# Refining a nanobody against a DUF3168 protein

The target is a DUF3168 domain-containing protein from Hyphomicrobiales, possibly a single domain of it.

Target sequence: MTLVRDIIARLLELQTVFKTVGGAADFSLIEKRRSGTPAAYVMVADEASGENERVTGRILQRLETDIAVVIVTDNLSGARMGQAADDIEGLKAFVRARLIGFEPSDAAEPVSHISGDLIKAHGGAVWFEDRYSVPTYLEEQP

The binder is a 113-residue nanobody (VHH).

Starting design: EVQLVESGGGVVQPGGSLRLSCVASRIDISLYSIAWYRQTPGNQRDWLATIDVAGDAYYADSVKGRFTVSRDNAKNTVYLQMNSLRPEDTALYYCRDKDNDYWGQGTLVTVSS

Backbone model:
């Protein structure tokens, strides 16, 4: 899916704050290899199809796609810190600044933010999931 | 000691093509994403392309459509195919394991008429 590829590239271009930005495959290997932080992992979290929008002809459906960006950092600095861009609040701000309003090539609308959730804080690391809406279209093939 | 060694650079005319190689040792690249960067004098290194462990590739806008990254895990090697080269592609090209902060000597690409 080009959405995930476009988002990964968006987070890597210019001067990224992340040591690693990867997809679901990279995320699946995070515990089997040495993985650097701060890191972001981009994947499709959920998809929901709307009804067919055409009265006649080939099926056309809007696809509501939710993209998860999982942020991992071992910088546990806490609220007093006002720390470098690699604490969790700085990393969240970076991702949101890069993605909100961005238009991936297949997107029907610009990327918007849905929610954020702490996944876990354990083993000297914080894992945070930011969730974004990236709607697209599904169309019947000829 | 993990090592990534770049090769394949050279001098080409605008519109030409080159294929760069990144050969790894002491690391199994099937477990890692490998990225290509380039650097011109006086500037920071720019990210160009990444190939992940599943073989999916990501590109910076400046090279999308012209460059292709691929991997051959059996040879522990990643390639960068560069087509439609422009004078602004002249740079020192590096490959990097995204989880390690290791940079080799790079391979020089010069695009000039």

All structures and binding effects here are computed, with no experimental measurement behind them. Residues are numbered sequentially along each chain, not by an antibody scheme.

The starting nanobody uses both loops and framework. Its Trp47 and Tyr58 lie along the target helix bearing Ile8, Ala9 and Leu12, while its Asp56 and Lys64 form salt bridges with target Arg5 and Asp6. CDR1 and CDR2 meet a second target helix around Asp26 and Leu29. CDR3 reaches the target strand at Thr20 and the loop containing Arg33. Each round mutates the running best and is compared with it.

## Round 1: K98M

With K98M in CDR3, predicted affinity increases. Binder Lys98 lay against target Thr20 and hydrogen-bonded to the backbone of target Val21. Methionine keeps only the Thr20 contact, and binder Asp99 also loses its hydrogen bond to Thr20. The gain despite these losses suggests that a flexible, uncharged chain suits this spot, perhaps because lysine is costly to shield from water. Met98 is carried forward.

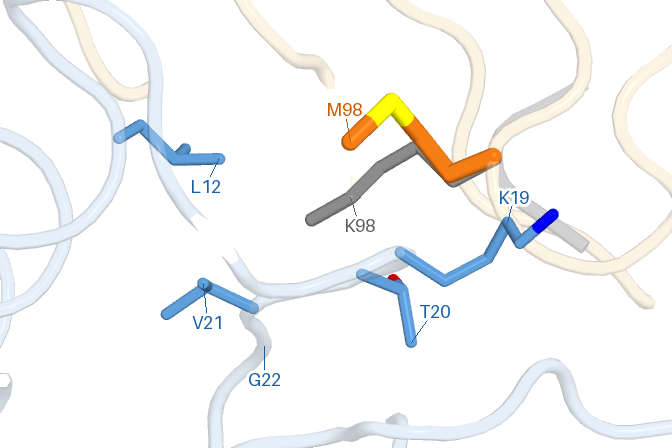
K98M beside target Lys19, Thr20 and Val21, with the old side chain gray, the new one orange and target residues blue. Each close-up shows one of several predicted models, with close polar atoms joined by dashes; only those that persist from model to model count as bonds in the text.

## Round 2: S33L and D99E

Together, S33L in CDR1 and D99E in CDR3 are predicted to boost binding. Binder position 33 trades a hydrogen bond with target Asp26 for packing against it. Glu99, one carbon longer than aspartate, keeps the salt bridge to target Arg33 and now reaches target Thr20 and hydrogen-bonds to target Tyr41. Binder Val53 and Arg96 gain hydrogen bonds to target Asp26 and the Lys19 backbone, respectively. The extra reach plausibly helps, though the credit cannot be divided. Both mutations join the running best.

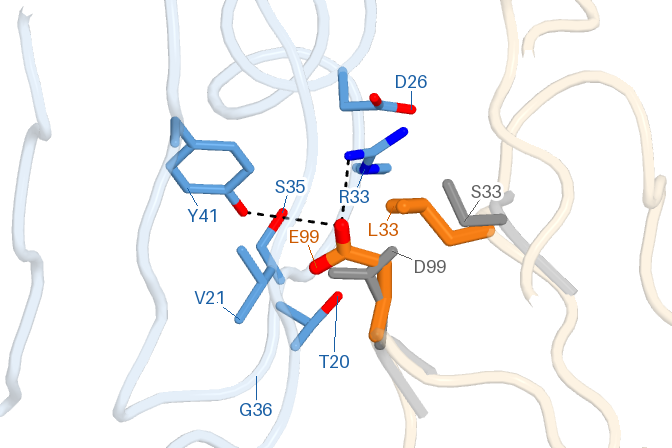
S33L and D99E with target Thr20, Asp26, Arg33 and Tyr41.

## Round 3: M98Y and D101W

The variant carrying M98Y and D101W is predicted to bind far worse. Binder Tyr98 touches target Lys19 as well as Thr20, while Trp101, like the aspartate before it, only grazes Lys19. Binder Glu99 loses its salt bridge to target Arg33, and binder Arg96 its hydrogen bond. The added bulk may push CDR3 out of position. Neither mutation is kept.

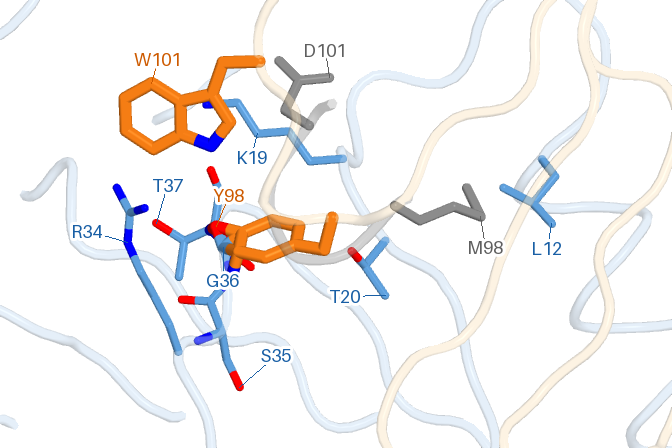
M98Y and D101W near target Lys19, Thr20 and Arg34.

## Round 4: Y32F and E99F

Combining Y32F with E99F is strongly disfavored by the calculation. Binder Phe32 rests against target Arg33 as tyrosine did. Phe99 also touches Arg33, but without a carboxylate it forms neither the salt bridge nor the hydrogen bond to target Tyr41. Losing those polar bonds is the likelier cause, although Y32F may contribute. The running best stands.

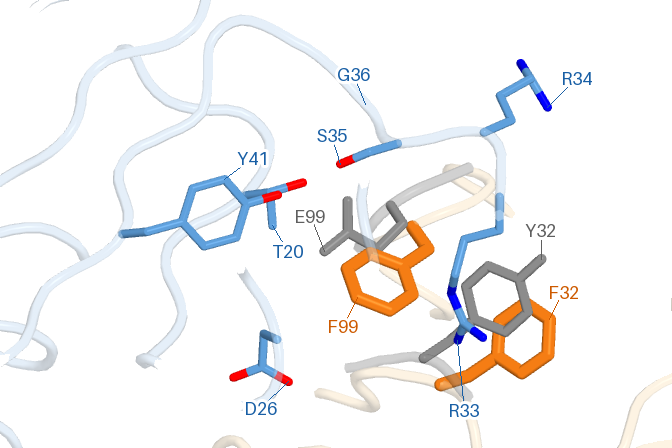
Y32F and E99F among target Asp26, Arg33 and Tyr41.

## Round 5: V53K and D56Q

Predicted affinity decreases sharply with V53K and D56Q in CDR2. Binder Val53 sat against target Ala25, Asp26 and Leu29; lysine instead hydrogen-bonds to target Ser35. Gln56 has no lasting contact to replace the salt bridge with target Arg5. The nanobody shifts, and CDR1 loses its contacts with target Asp26 and Arg33, suggesting that one or both original residues anchor the pose. The pair is discarded.

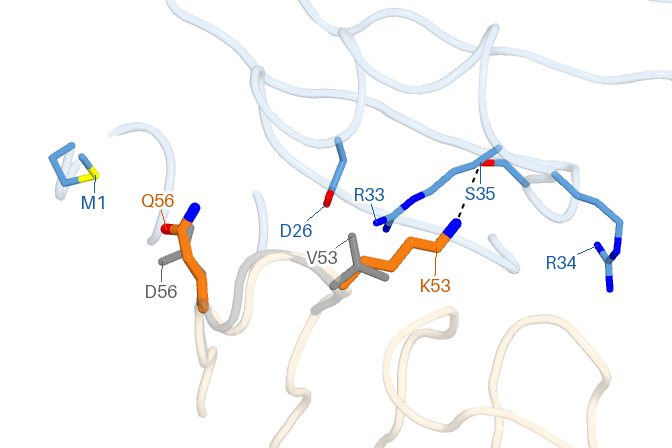
V53K and D56Q, with the old binder laid onto the new pose, near target Asp26, Arg33 and Ser35.

## Round 6: V53G and D101Y

V53G with D101Y is predicted to diminish binding greatly. The complex cannot be modelled with confidence, so new contacts are unknown. Glycine removes the side chain that met target Ala25 and Leu29, which plausibly matters more than replacing binder Asp101, only marginally in touch with target Lys19. Both mutations are dropped.

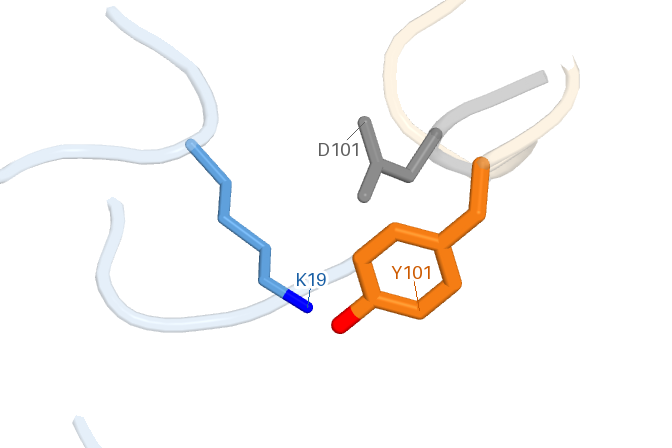
D101Y near target Lys19, with the variant laid onto the earlier design's pose.

## Round 7: Y32R and V53D

The design with Y32R and V53D is predicted to bind much worse. It too lacks a reliable pose. In the previous arrangement, binder Arg32 would face target Arg33 and binder Asp53 would face target Asp26, so like-charge repulsion at either site is a reasonable guess. The running best is unchanged.

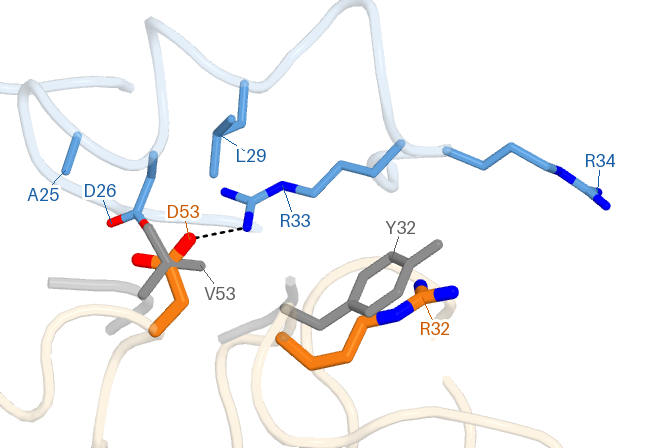
Y32R and V53D with target Asp26, Leu29 and Arg33.

## Round 8: T50V and M98E

For T50V plus M98E, predicted affinity decreases steeply. Binder Thr50 only brushed target Leu12, while Met98 lay against target Thr20. The variant's placement is too uncertain to read contacts from. Putting a charge back at position 98 may be costly, but T50V could share the blame. Neither is retained.

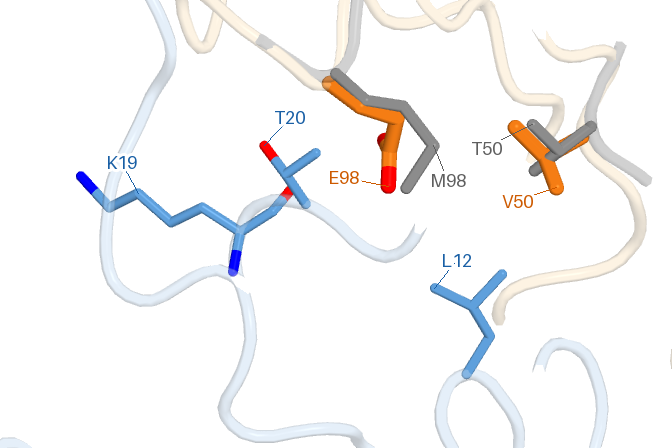
T50V and M98E near target Leu12, Lys19 and Thr20.

## Round 9: M98R

On its own, M98R is heavily disfavored by the calculation. The arginine leaves target Thr20 and hydrogen-bonds to the backbone of target Phe18 and Lys19. Binder Arg96 loses its own bond to Lys19, and binder Glu99 loses its backbone bond to target Gly36 and its packing against Arg33. New hydrogen bonds seem to be poor compensation for unsettling the neighbors. Met98 stays.

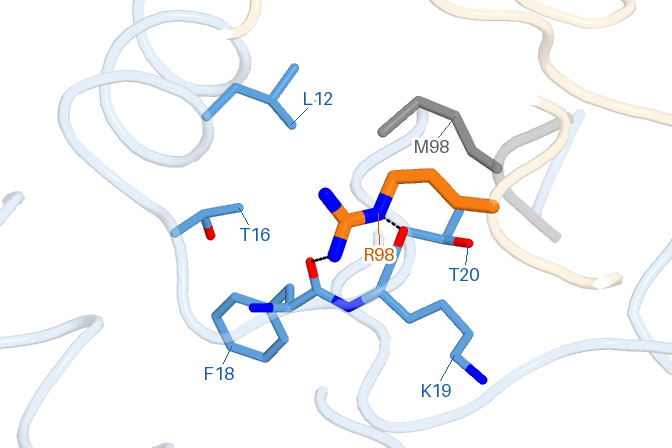
M98R beside target Phe18, Lys19 and Thr20.

## Round 10: E99Q and D101S

E99Q and D101S together are predicted to diminish binding. Glutamine is about the size of glutamate but neutral, and it touches only target Arg34, giving up the bonds to target Arg33, Gly36 and Tyr41. Binder position 101 remains at the fringe of target Lys19. This points to the charge at position 99, though the mutation is not isolated. The pair is set aside.

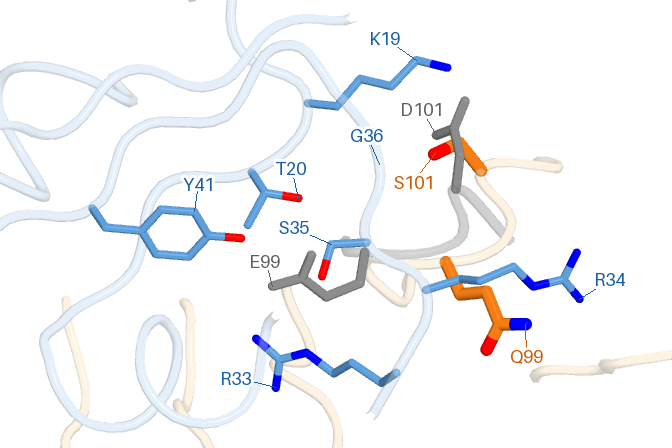
E99Q and D101S with target Lys19, Arg33, Arg34 and Tyr41.

## Round 11: Y32V and E99R

With Y32V and E99R, the nanobody is predicted to bind far worse. Binder Val32 hardly reaches target Arg33, which tyrosine rested against. Arg99 stays on the target loop but puts a positive charge near Arg33 and loses the bond to target Tyr41. Repulsion and reduced packing may both count. Neither mutation advances.

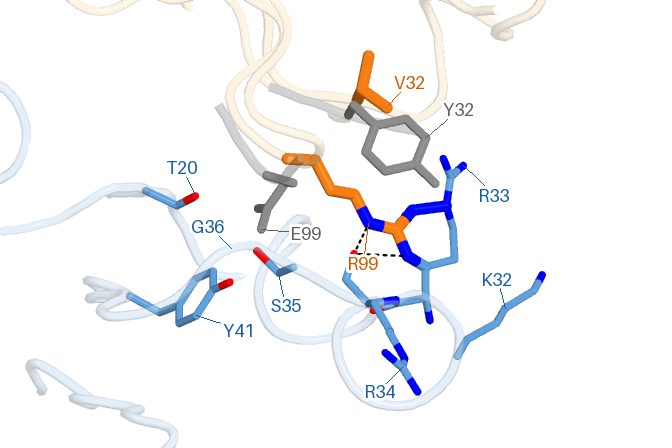
Y32V and E99R near target Arg33, Arg34 and Ser35.

## Round 12: V53Y and D56Q

The pairing of V53Y and D56Q brings a large decrease in predicted affinity. No dependable pose emerges. Tyrosine may be too large for valine's place against target Ala25 and Leu29, and glutamine cannot form the salt bridge to target Arg5. Since round 5 also included D56Q, neither round separates its effect from that of size at binder position 53. The running best holds.

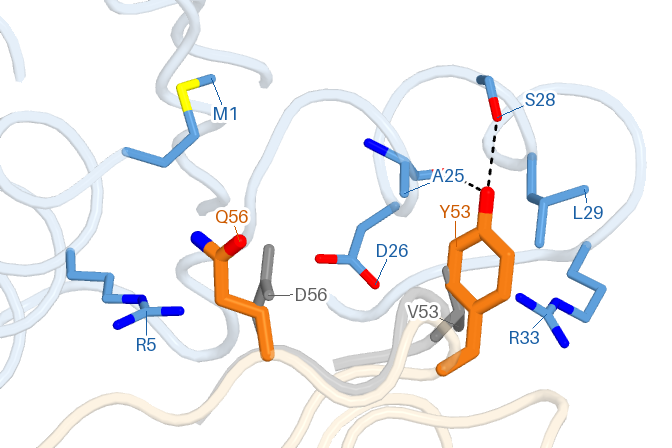
V53Y and D56Q with target Arg5, Ala25, Asp26 and Leu29.

## Round 13: V53T and N100Q

V53T with N100Q is favored by the calculation. Threonine has roughly valine's shape; it gives up some packing but keeps target Leu29 and adds a side-chain hydrogen bond to target Asp26. In CDR3, the longer Gln100 settles against target Arg34, which asparagine scarcely reached. Binder Tyr32 also gains a hydrogen bond to the Arg34 backbone. Either mutation could be responsible, and both enter the running best.

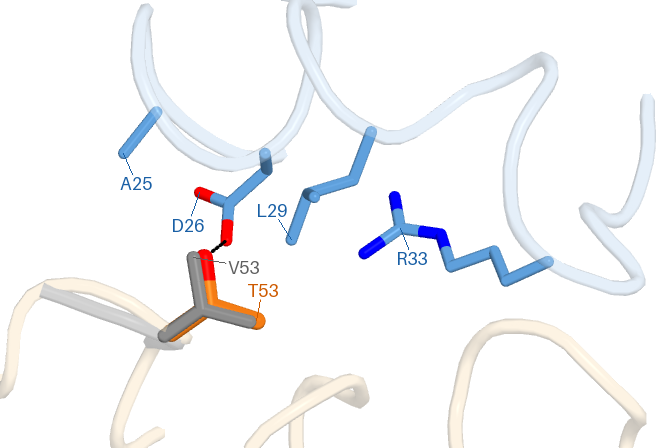
V53T beside target Ala25, Asp26 and Leu29.

## Round 14: E99R and Q100N

Introducing E99R and Q100N is predicted to diminish binding severely. Binder Arg99 loses glutamate's bonds to target Arg33, Gly36 and Tyr41 and lies close to the like-charged target Arg34. Asn100 makes no persistent contact, and binder Tyr32 loses its new hydrogen bond. As in round 11, a positive charge appears ill suited to this basic loop. Glu99 and Gln100 remain.

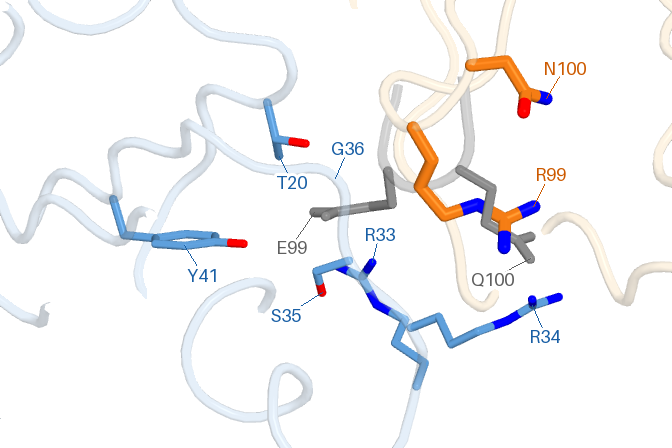
E99R and Q100N with target Arg33, Arg34 and Gly36.

## Round 15: L33S and E99I

Predicted affinity decreases greatly with L33S and E99I. Binder Ser33 recovers its hydrogen bond to target Asp26, but Ile99 touches only target Arg34. Binder Tyr32 and Gln100 both lose their contacts with that arginine. A hydrophobic side chain apparently cannot stand in for the acid, though losing leucine may add to the cost. Both mutations are rejected.

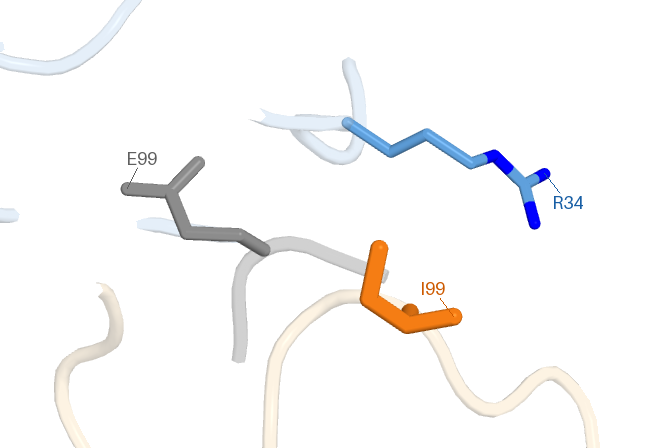
E99I near target Arg34, with the old binder laid onto the new pose.

## Round 16: R96D and Q100N

The variant with R96D and Q100N is predicted to bind worse. Binder Asp96 forms a salt bridge with target Lys19, replacing arginine's bond to its backbone, and Asn100 leaves target Arg34 to hydrogen-bond with Lys19. Binder Tyr32 and Glu99 lose their bonds to the Arg34 and Gly36 backbones, and binder Lys64 its salt bridge to target Asp6. Those losses seem to outweigh the new ion pair. The running best is retained.

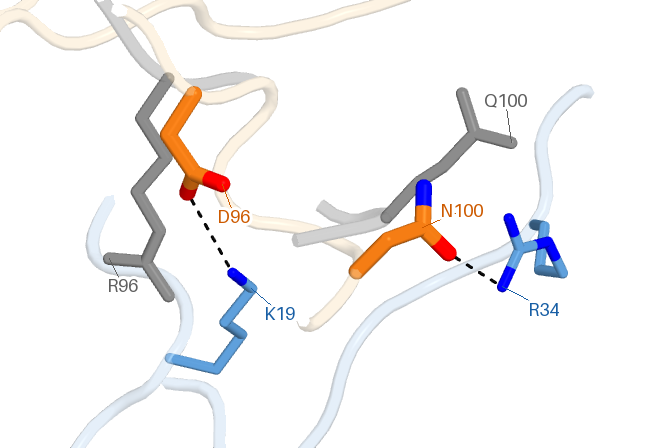
R96D and Q100N with target Lys19 and Arg34.

## Round 17: Y59M

Y59M in CDR2 leaves predicted affinity about the same. Tyrosine and methionine alike only skim target Ala9, which fits a peripheral position. Elsewhere, binder Tyr58 gains a hydrogen bond while binder Asp46, Asp61 and Arg96 lose theirs, with no clear net effect. Tyr59 is kept.

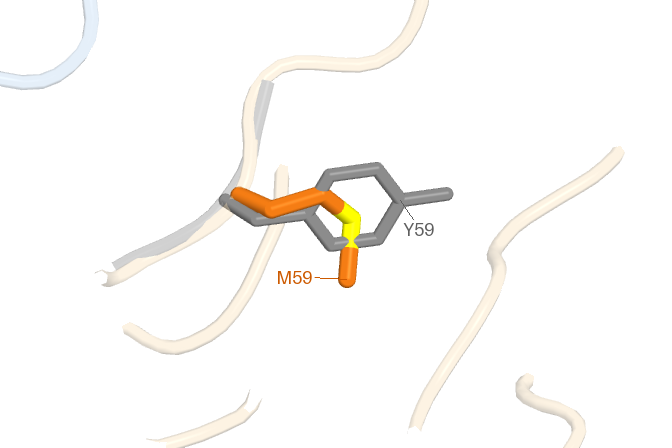
Y59M, with no target residue close enough to be drawn.

## Round 18: Y58Q

Y58Q, also in CDR2, is strongly disfavored by the calculation. Glutamine still touches target Arg5 and Ile8, so the contacts do not explain the drop. A broad aromatic ring may simply cover this part of the helix better. Tyr58 stays.

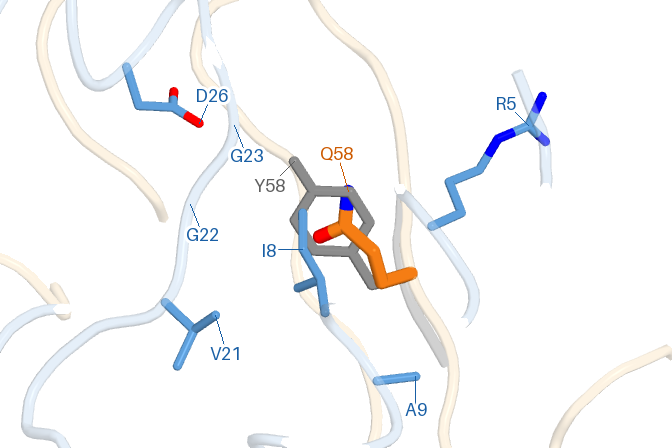
Y58Q beside target Arg5, Ile8 and Ala9.

## The final design

The best design overall comes from round 13 and carries S33L, V53T, K98M, D99E and N100Q. It is predicted to bind far better than the start, with a confidently modelled interface.

Final design: EVQLVESGGGVVQPGGSLRLSCVASRIDISLYLIAWYRQTPGNQRDWLATIDTAGDAYYADSVKGRFTVSRDNAKNTVYLQMNSLRPEDTALYYCRDMEQDYWGQGTLVTVSS

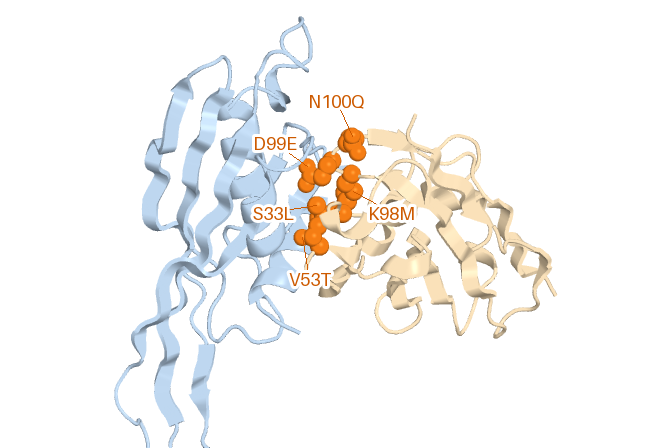
The whole final complex, with the target pale blue, the binder pale orange and side chains that differ from the start as orange spheres.

## What this target wants

At the target's basic loop, the predictions favor glutamate at binder position 99, pairing with target Arg33 and bonding to Gly36 and Tyr41. Every variant with a neutral or positive residue there fared worse, though each carried a second mutation. Binder Tyr32 and Gln100 support this region through target Arg33 and Arg34. Beside target Thr20, the flexible, uncharged Met98 is preferred to lysine or arginine.

Near target Asp26 and Leu29, the favored design has Leu33 and a small, branched residue at binder position 53, with threonine offering an extra hydrogen bond. Along the first target helix it keeps the aromatic binder Tyr58, whose replacement alone was costly, and Asp56 opposite target Arg5. Binder Trp47 and Lys64 also sit on this helix but were never varied, while position 59 tolerates methionine.

The predictions argue against placing like charges near target Arg33 or Asp26, putting glycine or bulky residues at binder position 53, and pursuing new polar bonds that pull CDR3 away from the contacts it already makes.